# Side-chain swaps in a nanobody against a PD(D/E)XK endonuclease domain

The target was a PD(D/E)XK endonuclease domain-containing protein.

Target sequence: MKKFTISTATRKKAEKRAADLPLLNNSIRKGKGAAVAYIGEALVLHLEGGEIKDTYDYDLIDRNGVKIDVKTKERKVAPRSNYNCTVADFNTKQKCDRYAFVSVLNDMKTAWYLGSISKEEFYKKAVFRKKGELDPDSSPNYPFKFTADCYNIPTSELELE

Starting nanobody, numbered sequentially rather than by an antibody scheme: QVQLVESGGGLVQPGGSLRLSCAASGFNFRYYEMNWVRQPPGKGLEWVSGIFPIGSSPVYADSVEGRFTIIRDNDKKMVYLQMTSLKTEDTAVYYCAKDTPLLEDTDDDEFDHEGQGTQVTVSS

The predicted pose of the binder on its target:
Amino acid sequence: MKKFTISTATRKKAEKRAADLPLLNNSIRKGKGAAVAYIGEALVLHLEGGEIKDTYDYDLIDRNGVKIDVKTKERKVAPRSNYNCTVADFNTKQKCDRYAFVSVLNDMKTAWYLGSISKEEFYKKAVFRKKGELDPDSSPNYPFKFTADCYNIPTSELELE
Amino acid sequence: QVQLVESGGGLVQPGGSLRLSCAASGFNFRYYEMNWVRQPPGKGLEWVSGIFPIGSSPVYADSVEGRFTIIRDNDKKMVYLQMTSLKTEDTAVYYCAKDTPLLEDTDDDEFDHEGQGTQVTVSS
């Protein structure tokens, strides 16, 4: 995992993009999600080069024409190599070549590039979990149930190039 | 192949106004965020303002908000910086750039500025 300190310029752009989206009853979380997603896309673009496309199927295309969908998760704590990287089942139909994973702290000042993986290799390695299933890695004091059908891979299985 | 050509700098008194221009070529201009950055005498590069390709308002550094306006013209492939209420602290070489400084403590060789810049001097 590679740790980065996000600039004030990038945080201001992320906040502005989120503020420009329409506000709905559930859009405050979607608004924050848009800011966090912008940071993840900007970070992956910085590392890989290429162009932002922001389509349903993928977020960017790199210098070699590879279509990348960026999965960014907001967290309270630094990521660990045994933490899951997740693709929701309803997103499995996205027509991208690779997934890239980014973790961002709640204050948007610190982010980690967790790595990337080909879509094909992801589904070879992923573990499927059903909505409502208890995460077997959660503790009795902090139980977690999956909120959607999803595919999970440990961060340690990602490529860091 | 990427070219960014800044112009419109000059000497101006405090409280004055100036408009900078950036002519862009050699890339798909309408799909890139565009920025102004500046280098004050004896200091590193500092981000001034950015503008998204479509559908968003401009973004400004706190030190220039309310005084500067960034404008883009996708048809002419131009970026402008309208500066008003200029201060001596605004004295710098101004560059337009495709990239924003993504990371804190990023050195200036990670900026995608290809131009010579344009000198703005604010003095009485």
């Amino acid at each position: 995992m590679k740790k980065f300190t996000i600039s004030t310029a990038t945080r201001k752009k992320a906040e502005k993009r989120a503020a420009d989206l329409p506000l709905l009853n559930n859009s405050i979380r979607k608004g924050k999600g848009a800011a966090v997603a912008y940071i993840g896309e900007a970070l992956v673009l910085h590392l890989e080069g290429g162009e932002i496309k922001d389509t349903y199927d993928y977020d960017l295309i790199d210098r070699n024409g590879v279509k990348i969908d960026v999965k960014t998760k907001e967290r309270k704590v630094a990521p660990r190599s045994n933490y899951n990287c997740t693709v929701a089942d309803f997103n499995t139909k996205q027509k991208c070549d690779r997934y890239a994973f980014v973790s961002v702290l709640n204050d948007m000042k610190t982010a980690w590039y967790l790595g990337s993986i080909s879509k094909e290799e992801f589904y070879k390695k992923a573990v499927f979990r059903k909505k409502g299933e208890l995460d077997p890695d959660s503790s009795p004091n902090y139980p977690f149930k999956f909120t959607a059908d999803c595919y999970n891979i440990p961060t340690s299985e990602l490529e860091l190039e | 192949q990427v070219q960014l050509v800044e112009s419109g700098g000059g000497l101006v008194q405090p409280g004055g106004s100036l408009r900078l221009s950036c002519a862009a070529s050699g890339f798909n201009f309408r799909y890139y965020e565009m920025n102004w950055v500046r280098q004050p005498p004896g200091k590193g590069l500092e981000w001034v303002s950015g503008i998204f390709p479509i559908g968003s308002s401009p973004v400004y550094a706190d030190s220039v908000e309310g005084r500067f306006t960034i404008i883009r013209d996708n048809d002419k492939k131009m970026v402008y910086l309208q500066m008003t209420s200029l201060k001596t602290e605004d004295t710098a070489v101004y560059y337009c750039a495709k990239d924003t400084p993504l990371l804190e403590d990023t050195d200036d060789d990670e900026f995608d500025h290809e131009g010579q810049g344009t000198q703005v001097t604010v003095s009485s």

All structures and outcomes here were computed, so the rankings reflect predictions rather than measured affinities.

## The helical face and the binder's 100–104 loop

Round 1 tried V59D+P101W on the starting design, the initial template. Binder V59 had rested against target K12, K13 and K16, while the backbone of P101 hydrogen-bonded to target S7. Following these swaps, the binder was predicted to bind far less tightly. No reliable pose emerged. Lost nonpolar packing or a distorted loop could have been responsible.

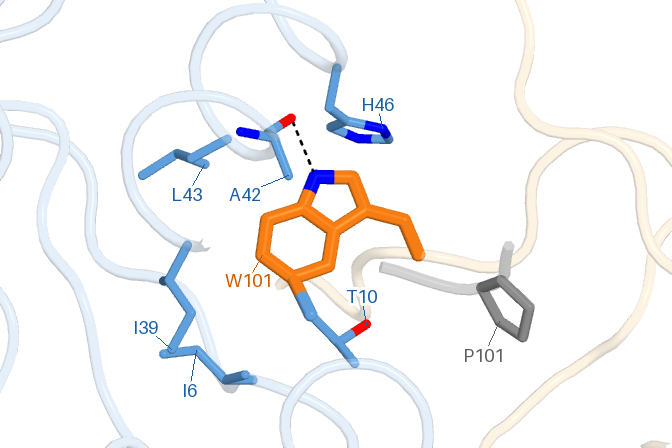
P101W is shown near target T10, A42, L43 and H46, with the old side chain gray, the new one orange and target residues blue. Throughout, dashed lines are the polar contacts of just the one model drawn; some don't hold up in repeat predictions, and the text doesn't count them.

Round 2 tried F52L+E104S. Binder F52 had lain against target K13, K16, R17 and Y38, and E104 had touched target T5, S7 and T8. The predicted effect on binding was unfavorable. The variant could not be placed with confidence, but leucine may have covered the helical face less fully than a ring.

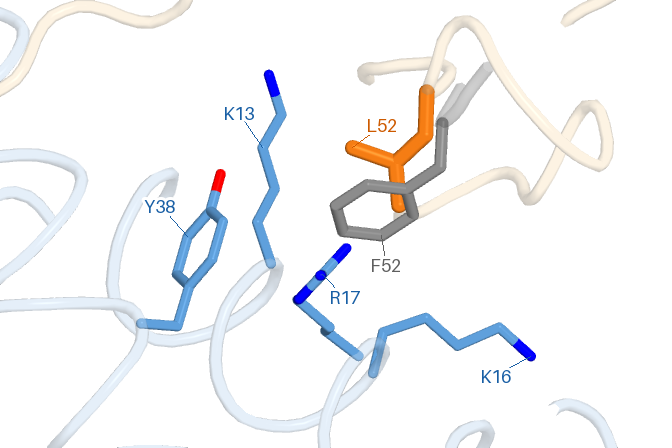
F52L is shown with target K13, K16, R17 and Y38.

Round 3 combined E33I+V59E+L103M. Binder E33 had formed a salt bridge with target K13 and a hydrogen bond to Y38, V59 had met the target lysines, and L103 had touched target F4. Affinity was estimated to be far lower than the template's. The new contacts were uncertain, although isoleucine could not have kept the salt bridge, a plausible cost.

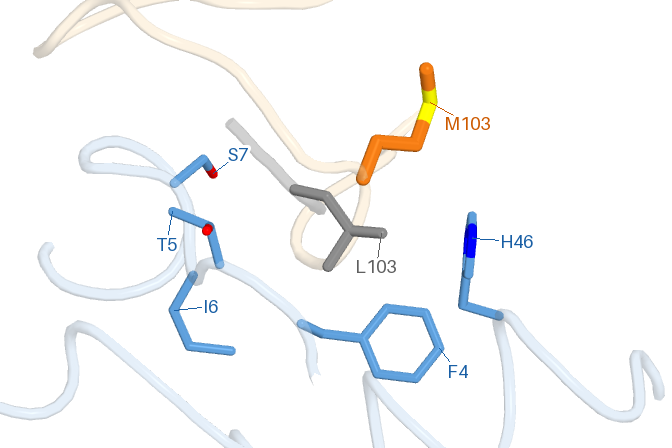
L103M is shown with target F4, T5, S7 and H46.

Round 4 paired F52I+L102Y. Binder F52 had covered the helical face, while L102 had nestled among target T10, A42, L43 and H46, its backbone bonded to S7. With these swaps, the binder was expected to bind less tightly than the template. No dependable structure showed which swap mattered.

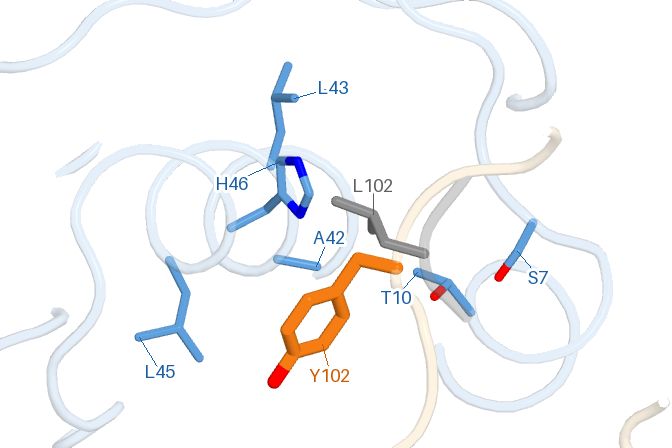
L102Y is shown among target T10, A42, L43 and H46.

Round 5 tested L103N+E104S. Both binder positions had adjoined a target strand, L103 touching F4 and E104 pairing backbones with T5. The computed effect on binding was strongly unfavorable. The pose was unresolved, though adjacent small polar residues may have changed the loop's preferred shape.

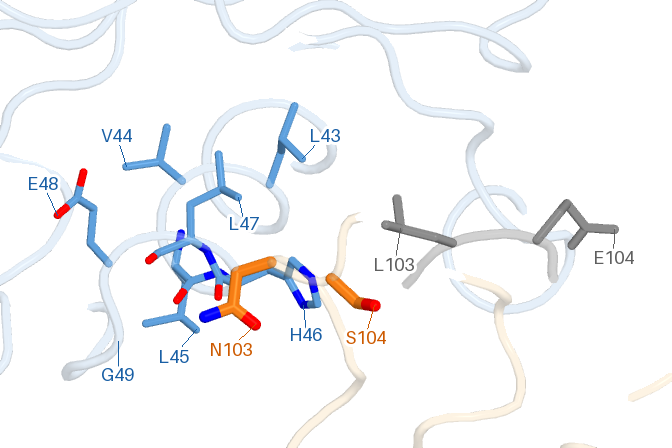
L103N+E104S is laid onto the template's pose, near target L43, L45, H46 and E48.

Round 6 tried N28T+L102Y. Binder N28 had only grazed target E51, whereas L102 had occupied the patch around target L43. The variant's estimated affinity fell far below the template's, and its placement was uncertain. Recurring losses with tyrosine suggested that its hydroxyl might suit this largely nonpolar patch poorly, but the swap was not isolated.

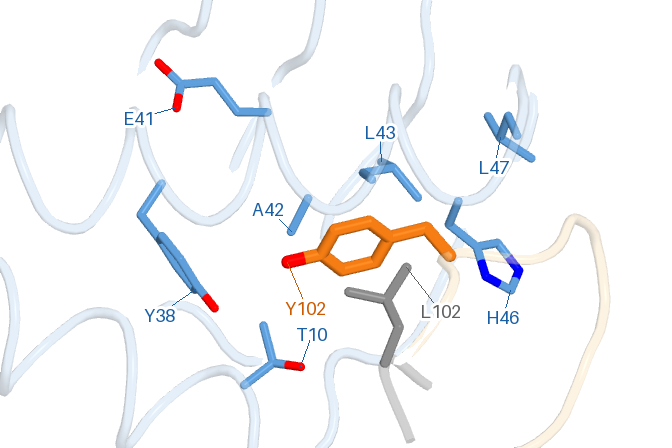
L102Y is laid onto the template's pose, near target T10, A42, L43 and H46.

Round 7 introduced F52L+L102F, exchanging the binder's ring beside target Y38 and its leucine beside target L43. After the exchange, binding was predicted to be far weaker. No trustworthy pose was available. Losing the ring at 52 was a possible cause, consistent with rounds 2 and 4.

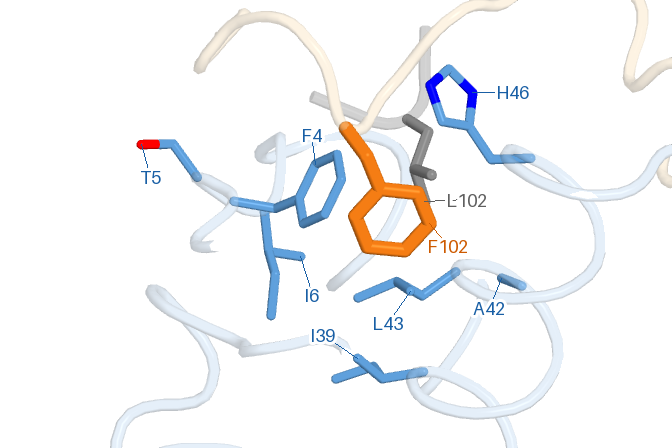
L102F is shown with target F4, A42, L43 and H46.

Round 8 tested G50Q+L102Q. Binder G50 had made only glancing contact with target K13, and L102 had leaned on target A42 and L43. The computed verdict was strongly unfavorable, leaving the starting design as the template. The geometry was unsettled, but glutamine might have crowded position 50 or buried an unsatisfied amide at 102.

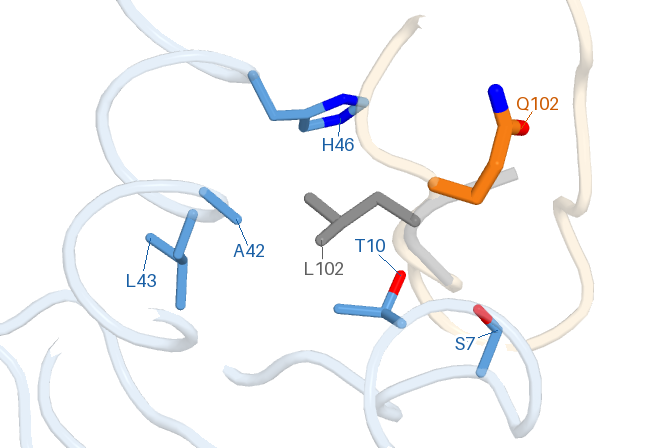
L102Q is shown with target S7, T10, A42, L43 and H46.

## The rim near target T5, D20 and E51

Round 9 tried Y32H+E104P. Binder Y32 had touched target E51, while E104 had packed against target T5 and S7 and hydrogen-bonded to the backbones of T5 and T8. Affinity was estimated to be higher, and the variant became the template.

H32 still touched E51, and binder N28 gained packing and a hydrogen bond there. P104 lay against T5 without the former hydrogen bonds. The added contact at E51 or proline's stiffening of the loop may have outweighed that loss.

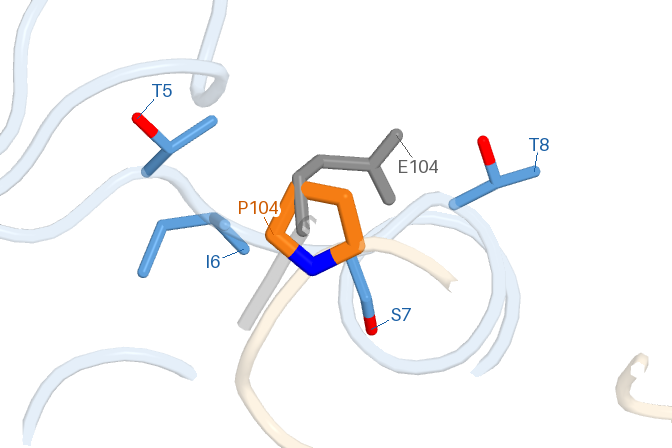
E104P is shown beside target T5, I6, S7 and T8.

Round 10 tried S57R+P104Q. The backbone of binder S57 had hydrogen-bonded to target D20, and P104 had rested on target T5. Following these swaps, the binder was predicted to bind more tightly, and both were carried forward.

R57 kept the backbone bond, added a salt bridge to D20 and packed against D20 and target K16, despite the lysine's like charge. Binder S56 also reached D20, and Q104 touched target T5 and S7. Wider coverage at either site could have helped.

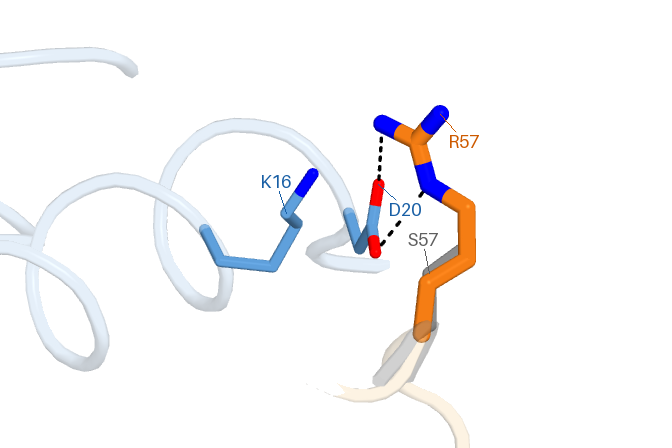
S57R is shown with target K16 and D20.

## Around target K13, Y38 and F4

Round 11 combined E33W+L102T+D109H. Binder E33 had engaged target K13 and Y38, L102 had contacted target S7, L43 and H46, and D109 had lacked a consistent partner. The predicted effect was strongly unfavorable relative to the template. No reliable pose resulted, but a bulky, neutral tryptophan plausibly disrupted the polar network around K13.

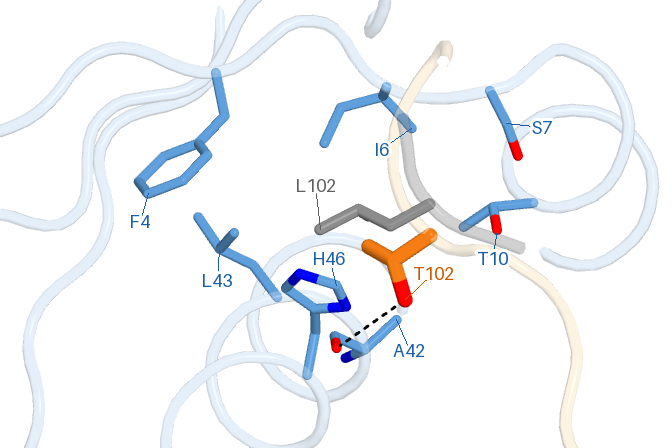
L102T is shown with target F4, S7, L43 and H46.

Round 12 tested E33R+L103N. Binder E33 had paired with target K13, and L103 had rested on target F4. Affinity was estimated to be far below the template's. Although the contacts could not be established, arginine probably turned attraction to K13 into repulsion.

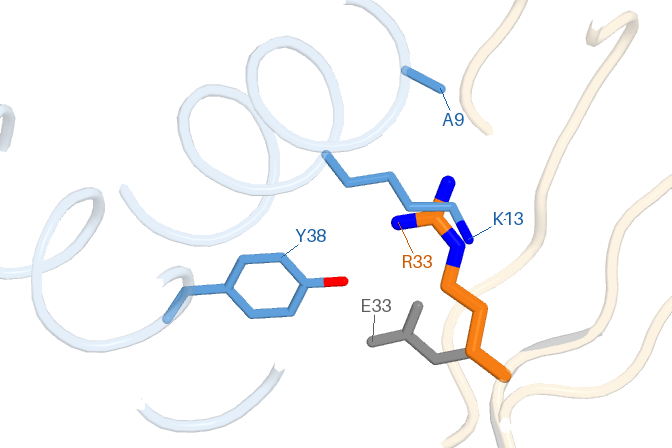
E33R is laid onto the template's pose, near target A9, K13 and Y38.

Round 13 paired V59Q+T100Y. Binder V59 had lain against the target lysines, while T100 had touched target T10 and K13 and hydrogen-bonded to Y38. With these swaps, the binder was expected to bind far less tightly. Its position was uncertain, but larger side chains may have fitted poorly so close to the helix.

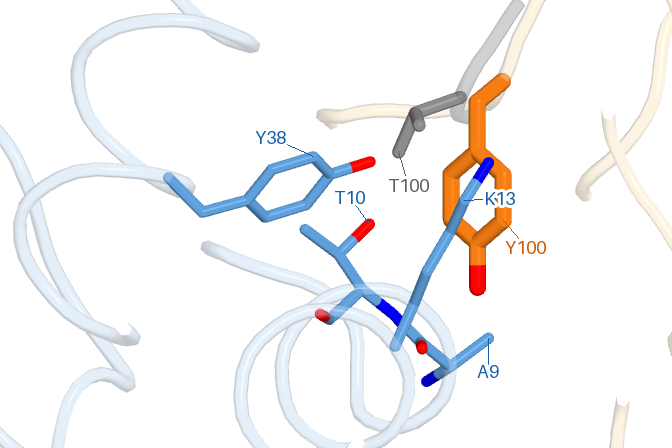
T100Y is shown with target A9, T10, K13 and Y38.

Round 14 combined F52L+R57S+Q104I. Binder F52 had touched target K13, R17 and Y38, R57 had met target K16 and D20, and Q104 had met target T5 and S7. The computed effect on binding was strongly unfavorable.

L52 kept R17 and Y38 but lost K13. S57 hydrogen-bonded to D20 without a salt bridge, and I104 shifted to target F4. Elsewhere, binder Y31 and S56 lost contacts while W47 and Y60 gained them. Reduced packing at 52 was a likely contributor, since every variant lacking that ring had ranked lower.

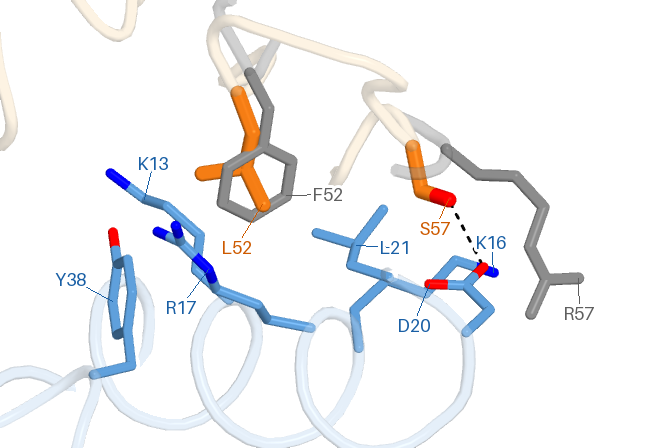
F52L+R57S is shown with target K13, K16, R17, D20 and Y38.

Round 15 combined R57S+L102F+L103D. Binder R57 had formed the salt bridge with target D20, L102 had touched target L43 and H46 and paired backbones with S7, and L103 had covered target F4. Affinity was estimated to be higher than the template's, and all three swaps were kept.

F102 spanned target F4, T10, A42, L43 and H46, with a backbone hydrogen bond to H46. D103 paired backbones with target T5, Q104 reached F4, and binder W47 gained contact with target K13. S57 held only its backbone bond to D20, S56 left D20, and the backbone bonds from 101 and 102 to the S7 region disappeared. The loop appeared to have resettled, with the larger ring helping to cover F4 in place of L103.

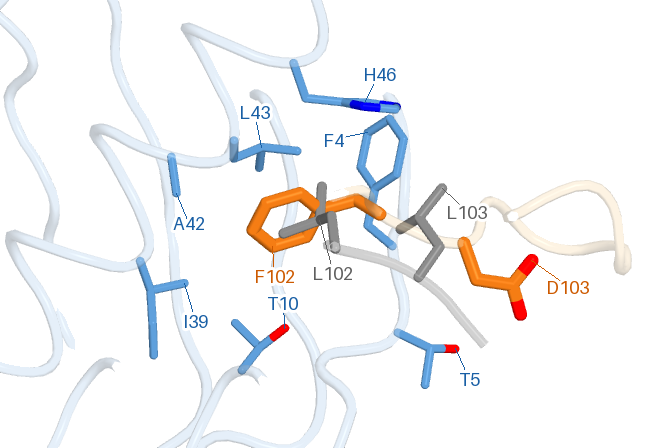
L102F+L103D is shown with target F4, T5, T10, L43 and H46.

## The whole interface

The round 15 variant was the best overall. It differed from the start by Y32H+L102F+L103D+E104Q and ranked far above it, although its predicted interface was only moderately confident.

Final sequence: QVQLVESGGGLVQPGGSLRLSCAASGFNFRYHEMNWVRQPPGKGLEWVSGIFPIGSSPVYADSVEGRFTIIRDNDKKMVYLQMTSLKTEDTAVYYCAKDTPFDQDTDDDEFDHEGQGTQVTVSS

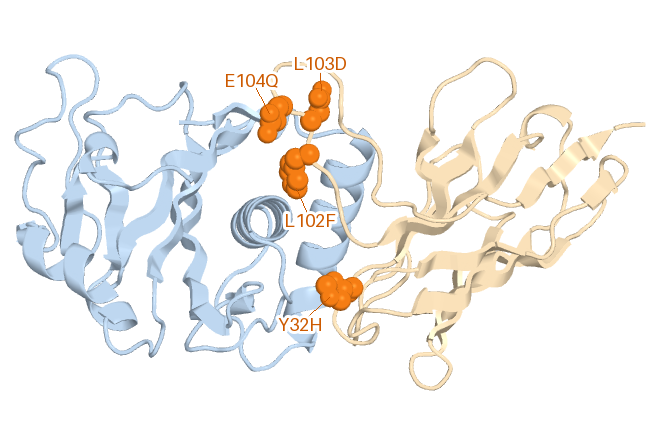
The final complex is shown with the target pale blue, the binder pale orange and side chains that differ from the start as orange spheres.

Because swaps always came in groups, preferences at single positions remained inferences. Against the target's lysine-rich helix, the predictions favored acidic binder residues, E33 for K13 and D62 for K12, with the small polar N35 and T100 also bonding to K13. Aromatic W47 and F52 and compact V59 supplied packing, probably along the lysines' hydrocarbon stems.

At the target patch around F4, L43 and H46, they favored phenylalanine at binder 102 together with aspartate at 103, in a design that retained F52. The rim seemed more permissive: improved designs carried histidine at 32, serine or arginine at 57, and proline or glutamine at 104.

The predictions disfavored combinations that removed the acid at 33 or the ring at 52, made 59 polar or charged, or put bulky aromatics at 100 or 101. The same held for those with tyrosine, glutamine or threonine at 102, asparagine at 103, or serine at 104.